Target, a phage gp6-like head-tail connector protein: MDEQTLQQLLSDLKDRLRITWNEEDEYLKKLIQRSETYLSELTNASFDFSKEEWPKEILLERCRYVYNNAGDEFERNFQHELSRLILHVAIGKVGVIRGGETVSGDVQ

Starting nanobody binder, numbered sequentially along its chain like the target: EVQLVESGGGLVQAGESLRLSCAASGSISSIFLMGWYRQPPGKQREGVAAIRSSGRASYAESVKGRFAISKANAKNTVYLQMNSLRPEDTAVYYCKVFDDDSVYWGQGTQVTVSS

Folding the sequences together gives this model.
Amino acid sequence: MDEQTLQQLLSDLKDRLRITWNEEDEYLKKLIQRSETYLSELTNASFDFSKEEWPKEILLERCRYVYNNAGDEFERNFQHELSRLILHVAIGKVGVIRGGETVSGDVQ
Amino acid sequence: EVQLVESGGGLVQAGESLRLSCAASGSISSIFLMGWYRQPPGKQREGVAAIRSSGRASYAESVKGRFAISKANAKNTVYLQMNSLRPEDTAVYYCKVFDDDSVYWGQGTQVTVSS
Repeated sequence: MDEQTLQQLLSDLKDRLRITWNEEDEYLKKLIQRSETYLSELTNASFDFSKEEWPKEILLERCRYVYNNAGDEFERNFQHELSRLILHVAIGKVGVIRGGETVSGDVQ
Repeated sequence: EVQLVESGGGLVQAGESLRLSCAASGSISSIFLMGWYRQPPGKQREGVAAIRSSGRASYAESVKGRFAISKANAKNTVYLQMNSLRPEDTAVYYCKVFDDDSVYWGQGTQVTVSS
């Protein structure tokens, strides 16, 4: 994930969490990166979070759940949406990055 | 593992003051930030104030000049002095501690400000 995208995600996450100070920024960046890894391992894909709204919203919601000590509830509450994301990635309906190139299916 | 215990909440009239306390105990490593967060009825949790180990404090705009965060390092305790309370300050107040790479939340203490 490039630095510009990380900074935008950080700003979006802080707005979502209603945090107005910078003292948590390093923790929040680690949380964003861990959530990126979570989605990558779950889907066997990498996303451009500046372009793909659906993976971005899931990433930010995972961050919110973990931030609020509700990480165990995230998978339970998002089970069907995560299964649908996995399917859509597999059939090429979500843009992904593979080998440094963006790969789009027939319907993106 | 770190445990947090909040105290000092209650029911007060608008214009009055309350002082919240949060004591951290257990296997404390290196606390670098402690903070207070609140969840008003039917609303999302929001940041109120945070204090670094150095003593530098930050505040939400809605509480600046009315609330003061402080700490007692020897007791691993953070305080929130809440002055000039308003009905919109009604919320469950939570303590949060950042200890190294771990984050701990307290169980919350209710503050109710009647008009």

Every structure and binding effect described here is predicted by computation rather than measured.

## Variant 1: positions 58, 98 and 103

The substitutions Ser58 to Lys, Phe98 to Asn and Val103 to Leu are together predicted to outperform the starting design. In CDR2, Lys58 gives up serine's hydrogen bond to target Glu23 but lies against both Glu23 and Trp21, bringing positive charge near an acidic group. In CDR3, Asn98 loses phenylalanine's packing on target Glu24 and Tyr27, while the longer Leu103 keeps Tyr27 and also reaches Tyr67. Binder Leu33 gains contact with Glu24, and binder Lys96 stops packing against Tyr67. No one substitution can be credited, and all three carry forward as the running best.

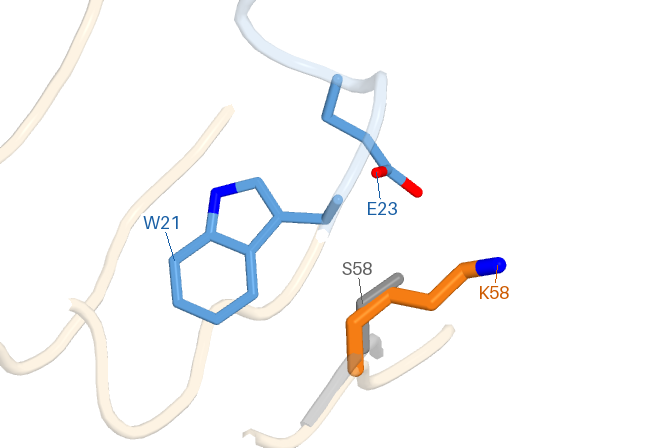
Ser58 to Lys beside target Trp21 and Glu23, with the old side chain gray, the new one orange and target residues blue. In every panel, a dashed line is a polar contact in that particular model; the text goes by what most predictions agree on, which may be fewer bonds.

## Variant 2: position 33

Against the running best, the Leu33 to Ile variant is predicted to bind far more weakly. This CDR1 leucine rests on target Glu23 and Glu24, whereas isoleucine keeps only Glu23, and binder Lys96 loses its hydrogen bond to target Tyr67. Since the two side chains are isomers, shape probably matters here as well as hydrophobicity.

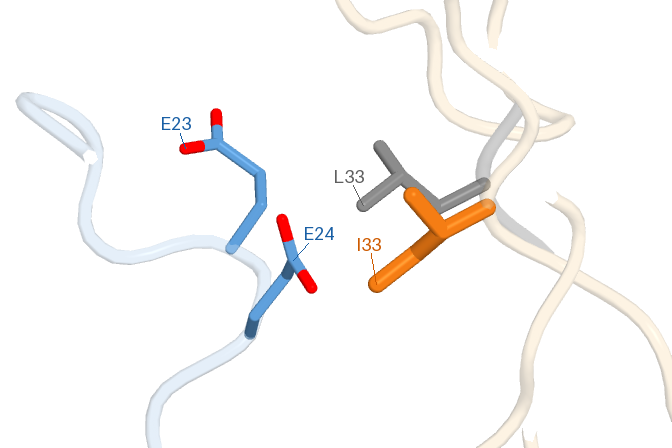
Leu33 to Ile, with target Glu23 and Glu24.

## Variant 3: positions 32, 52 and 101

Following Phe32 to Ser, Arg52 to Lys and Asp101 to Thr, predicted binding is much weaker, and no reliable complex emerges. In the running best, Phe32 grazes target Glu23, Arg52 packs against it, and Asp101 forms a salt bridge with target Lys30. Neutral threonine cannot replace that charge pair, though the other substitutions may share the blame.

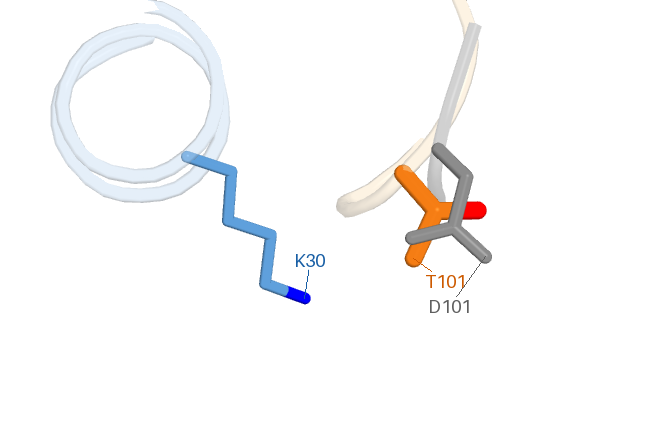
Asp101 to Thr, with target Lys30.

## Variant 4: position 103

With Leu103 to Trp, predicted affinity roughly matches the running best. The indole keeps target Tyr27 but trades Tyr67 for Leu31. Elsewhere in the binder, Phe32 and the Asp100 backbone engage Tyr27 and Lys96 settles against Tyr67, while Lys58 loses its packing on target Glu23. The site appears to accept a large ring without net benefit, and leucine stays.

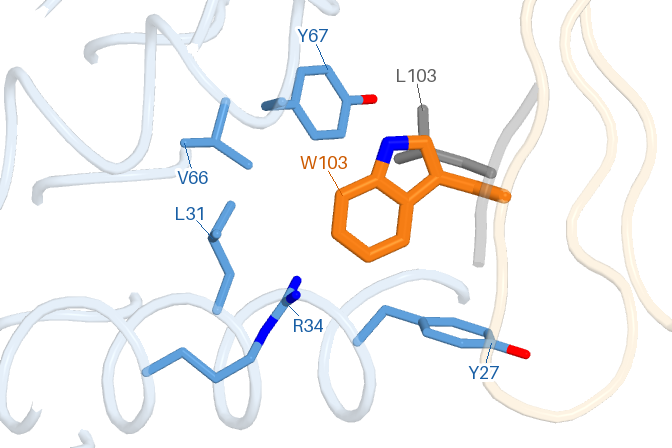
Leu103 to Trp among target Tyr27, Leu31, Arg34, Val66 and Tyr67.

## Variant 5: positions 52, 98 and 102

When Arg52 to Ile, Asn98 to Gly and Ser102 to Ala are applied, binding is expected to weaken sharply. The binder cannot be placed with confidence. Asn98 and Ser102 only brush target Glu24 and Tyr27, respectively, so the clearest loss is Arg52 against target Glu23, although glycine might also loosen CDR3.

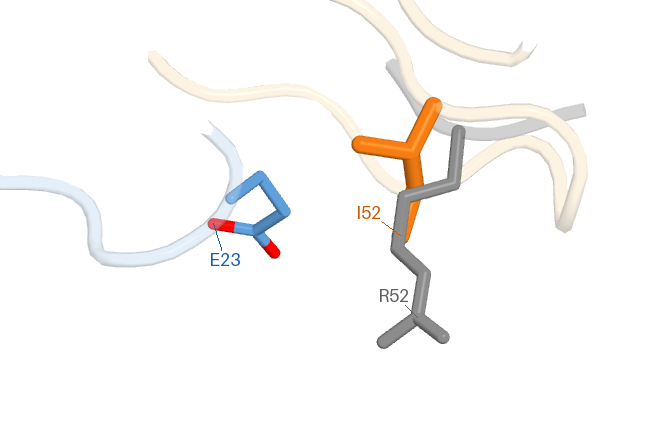
Arg52 to Ile, with target Glu23.

## Variant 6: position 52

Arg52 to Ser alone is predicted to fall far short of the running best, again without a dependable binding mode. Serine has neither arginine's reach nor its charge, which suggests that acidic Glu23 on the target favors a long, positive partner.

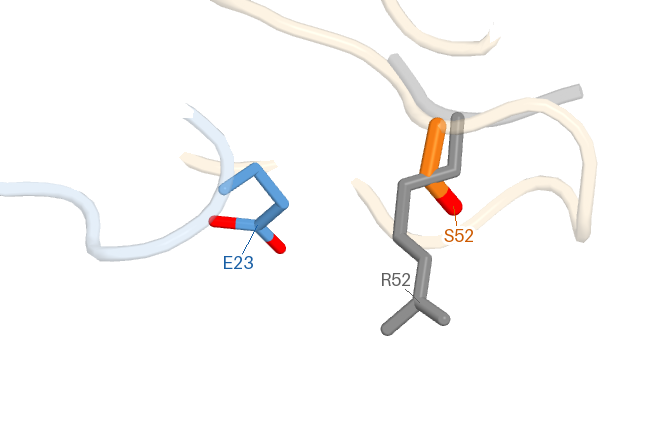
Arg52 to Ser, with target Glu23.

## Variant 7: position 103

The Leu103 to His variant is predicted to bind more tightly than the running best. Histidine preserves the packing against target Tyr27 and Tyr67 and adds hydrogen bonds to Tyr27 and the Tyr67 backbone. A compact ring with polar nitrogens seems well suited to tyrosines, which offer both flat faces and hydrogen-bonding groups.

Other binder residues adjust. Lys58 exchanges its packing on target Glu23 for a salt bridge, framework Glu46 pairs with target Arg18, and Gln44 meets target Arg64, while Lys96 loses its hydrogen bond to Tyr67. His103 carries forward in the new running best.

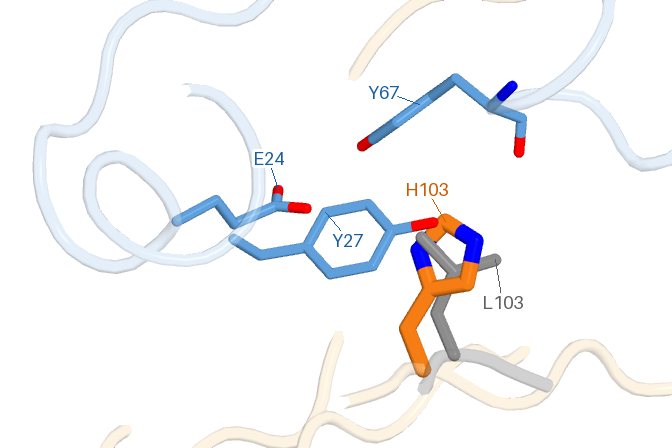
Leu103 to His, with target Glu24, Tyr27 and Tyr67.

## Variant 8: positions 32, 33 and 103

After Phe32 to Lys, Leu33 to Arg and His103 to Tyr, the binder is predicted to hold the target much more weakly. Its position becomes uncertain. Two positive charges near target Glu23 and Glu24 might look complementary, but the variant also replaces Leu33, which fits against those residues, and the hydrogen-bonding His103. The effects cannot be separated.

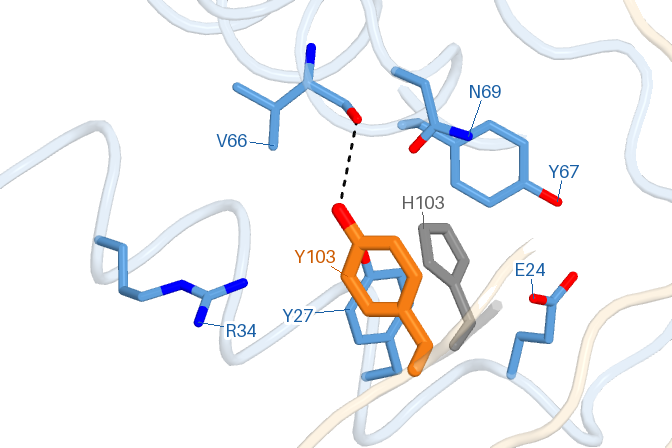
His103 to Tyr among target Glu24, Tyr27, Arg34, Val66, Tyr67 and Asn69.

## Variant 9: positions 98, 102 and 103

With Asn98 to Ile, Ser102 to Phe and His103 to Tyr, computed affinity drops far below the running best. Tyr103 still packs on target Tyr27 and Tyr67, but histidine's hydrogen bonds to them give way to packing and a hydrogen bond with target Glu24. Ile98 only skims Glu24, and Phe102 finds no lasting partner.

Binder Lys96 swaps packing on Tyr67 for a hydrogen bond. The salt bridge from binder Lys58 to target Glu23 disappears, as does the hydrogen bond from the binder's Asp100 backbone to target Lys30. These polar losses plausibly outweigh the gains.

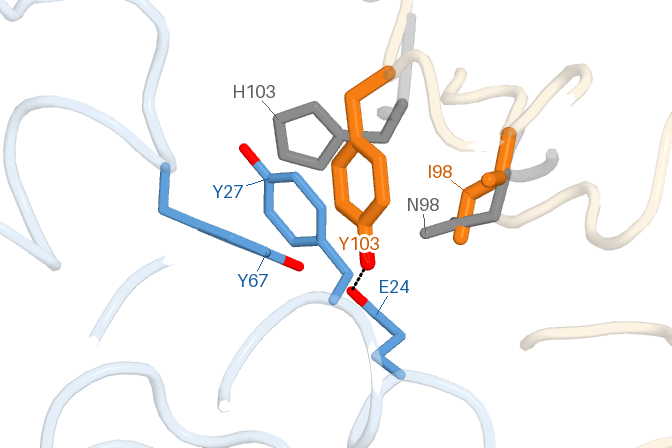
His103 to Tyr and Asn98 to Ile, with target Glu24, Tyr27 and Tyr67.

## Variant 10: position 52

Applying Arg52 to Tyr is expected to weaken binding greatly, and leaves no trustworthy model of the complex. In the running best, Arg52 both packs and forms a salt bridge with target Glu23. Tyrosine offers bulk without charge. Charge may not be the whole requirement, however, since lysine did not rescue variant 3.

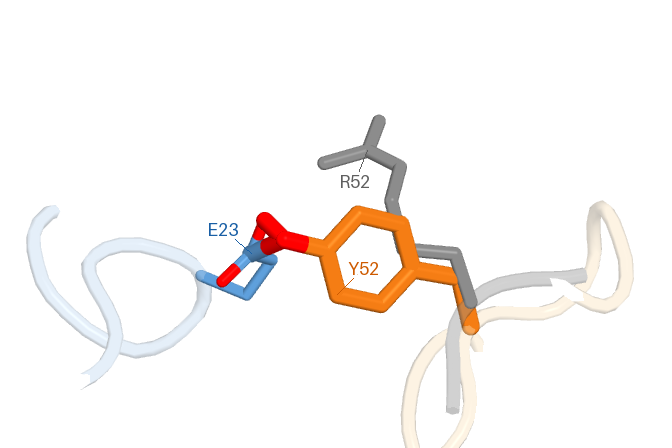
Arg52 to Tyr, with target Glu23.

## Variant 11: positions 32, 33 and 96

The combination of Phe32 to Tyr, Leu33 to Ile and Lys96 to Pro trails the running best by a wide margin in the prediction. No clear binding mode is found. Ile33 was already unfavorable alone, and proline removes the CDR3 lysine that pairs with target Glu24 and lies against Tyr67, while also constraining the backbone. Little can be learned about Tyr32.

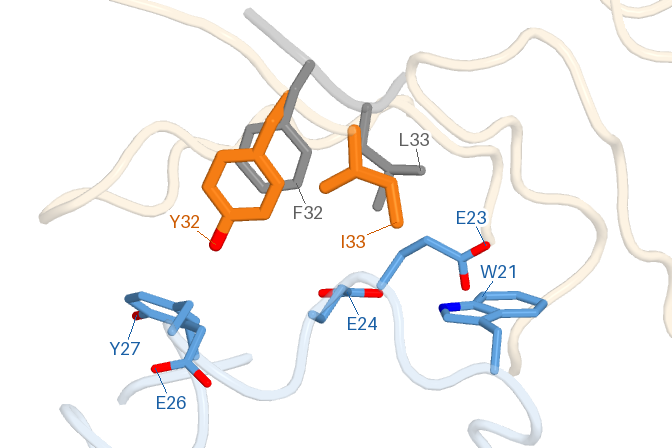
Leu33 to Ile and Phe32 to Tyr, with target Trp21, Glu23, Glu24, Glu26 and Tyr27.

## Variant 12: positions 50, 96 and 100

The variant with Ala50 to Tyr, Lys96 to Gln and Asp100 to Tyr is predicted to bind far more weakly, with no settled placement. Ala50 sits against target Trp21, where a ring may not fit, and glutamine cannot keep the salt bridge to target Glu24. Asp100 binds target Lys30 through its backbone, so the effect of its side chain is less clear.

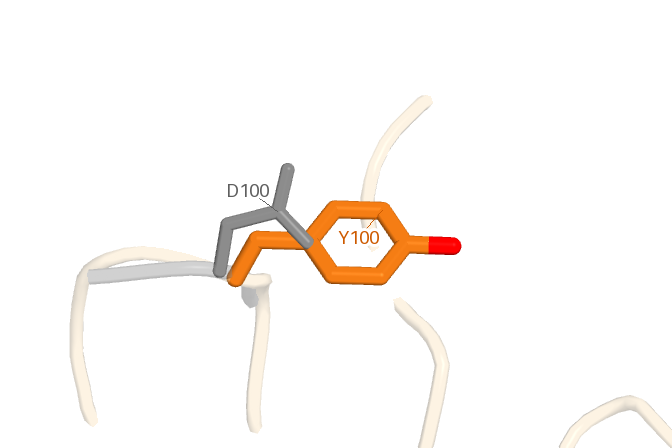
Asp100 to Tyr, laid onto the earlier design's pose, with no target residue close enough to be drawn.

## Variant 13: positions 98, 102 and 103

Following Asn98 to Tyr, Ser102 to Asp and His103 to Val, modelled binding falls steeply and the complex is poorly defined. Positions 98 and 102 make only glancing contacts in the running best. The more obvious cost is valine's inability to make histidine's hydrogen bonds with target Tyr27 and Tyr67, though this variant does not isolate it.

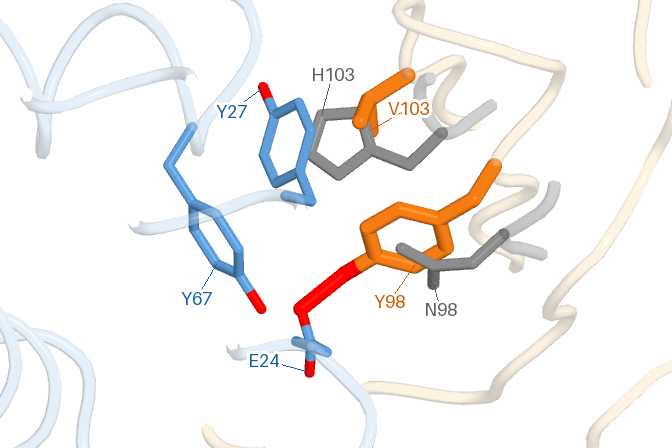
His103 to Val and Asn98 to Tyr, with target Glu24, Tyr27 and Tyr67.

## Variant 14: position 33

With Leu33 to Arg alone, predicted affinity is greatly reduced, and no convincing complex forms. Leucine's neighbors, target Glu23 and Glu24, are acidic, but they already pair with binder Arg52, Lys58 and Lys96. Together with the isoleucine result, this suggests that position 33 needs a close nonpolar fit more than another charge.

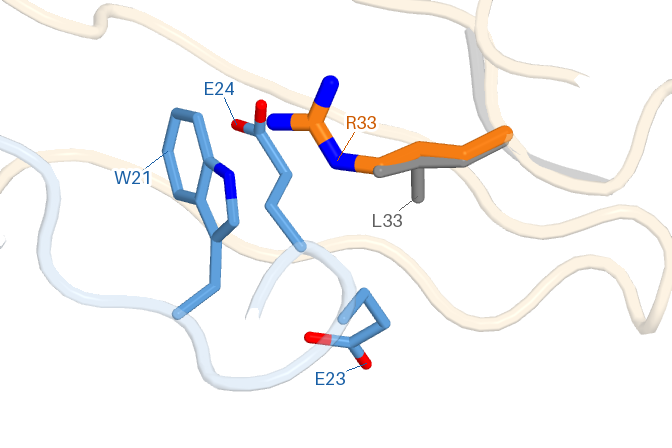
Leu33 to Arg, laid onto the earlier design's pose, with target Trp21, Glu23 and Glu24.

## Variant 15: position 102

When Ser102 to Gln is applied, binding is expected to weaken. Serine lightly touches target Tyr27, while glutamine holds no consistent contact, and the binder's Asp100 backbone loses its hydrogen bond to target Lys30. That bond also vanishes in variant 9, which carries Phe102, so a small residue here may help shape CDR3.

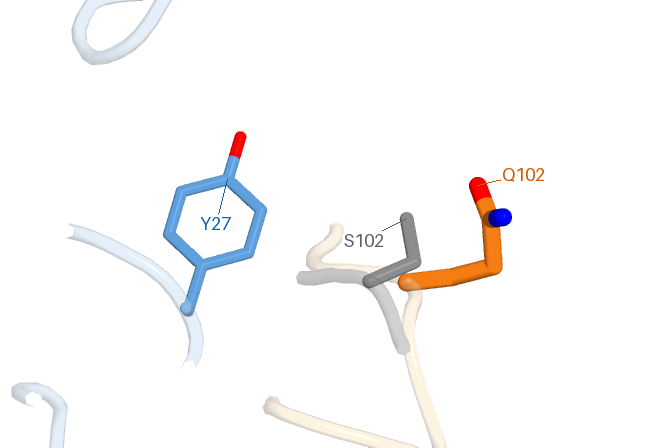
Ser102 to Gln, with target Tyr27.

## Variant 16: position 96

Lys96 to Val is predicted to underperform the running best severely, leaving the binder's placement unresolved. Lysine provides both a positive tip for target Glu24 and a long chain against target Tyr67. Short, neutral valine probably serves neither role, consistent with the results for the variants carrying proline or glutamine here.

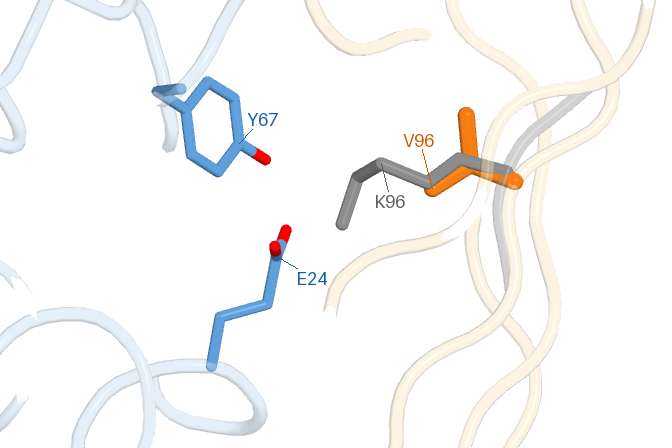
Lys96 to Val, with target Glu24 and Tyr67.

## Variant 17: positions 33, 59 and 100

Compared with the running best, the variant with Leu33 to Met, Tyr59 to Arg and Asp100 to Leu is expected to bind much more weakly. It yields no credible complex. Methionine may not reproduce leucine's fit against target Glu23 and Glu24. However, Tyr59 grazes target Thr20 and the Asp100 backbone binds target Lys30, so the cause remains open.

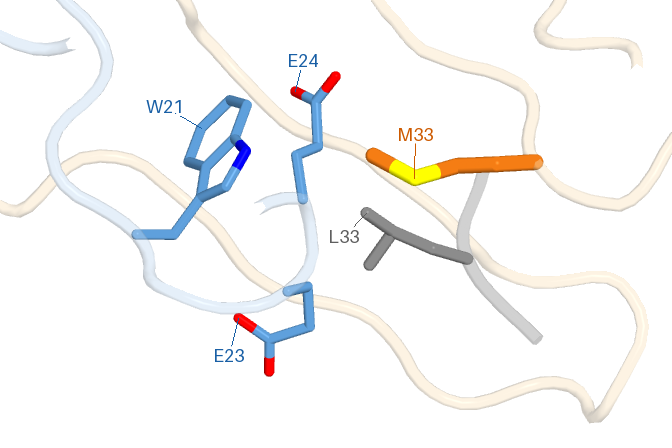
Leu33 to Met, with target Trp21, Glu23 and Glu24.

## Variant 18: position 103

After His103 to Val alone, predicted binding is far weaker, and the binder has no well-supported position. Valine cannot supply the hydrogen bonds to target Tyr27 and Tyr67, and in the starting design it reaches only Tyr27. That design does form a modelled complex, so valine's effect seems to depend on positions 58 and 98 as well.

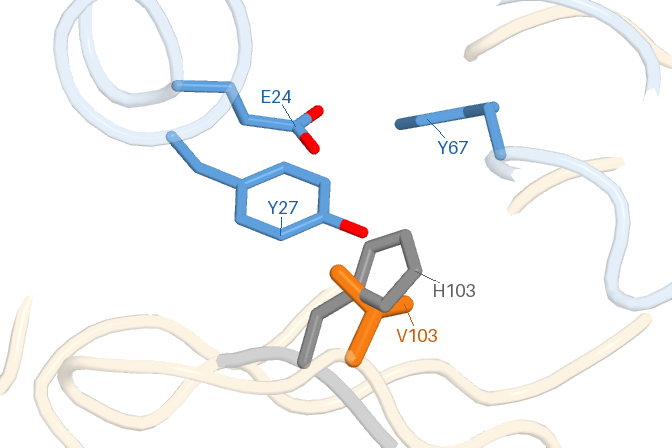
His103 to Val, with target Glu24, Tyr27 and Tyr67.

## The resulting design

The best design overall is variant 7, which differs from the start by Ser58 to Lys, Phe98 to Asn and Val103 to His. It is predicted to bind far better than the starting nanobody, with moderate confidence in the modelled interface.

Final sequence: EVQLVESGGGLVQAGESLRLSCAASGSISSIFLMGWYRQPPGKQREGVAAIRSSGRAKYAESVKGRFAISKANAKNTVYLQMNSLRPEDTAVYYCKVNDDDSHYWGQGTQVTVSS

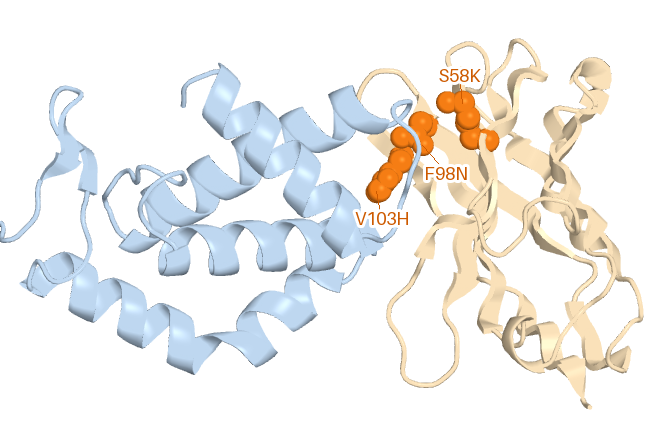
The final complex, with the target pale blue, the binder pale orange and the side chains that differ from the start as orange spheres.

## What this target wants

The predictions favor long, positive side chains facing the target's acidic pair: binder Arg52 and Lys58 for Glu23, and Lys96 for Glu24, with Leu33 packed against both. Between target Tyr27 and Tyr67, they favor a ring that both packs and hydrogen-bonds, with His103 the best of those tried. Target Lys30 takes a salt bridge from binder Asp101 and a hydrogen bond from the Asp100 backbone, apparently helped by a small Ser102.

Further contacts are never tested individually. Binder Ala50 and framework Tyr37 lie against target Trp21, and Tyr37 also engages Ile19 and Glu24. Framework Glu46 and Gly47 hold target Arg18, Gln44 meets target Arg64, and Trp105 binds target Tyr67.

The predictions argue against removing the charge at binder position 52 or 96, reshaping or charging Leu33, enlarging Ser102, and returning position 103 to valine.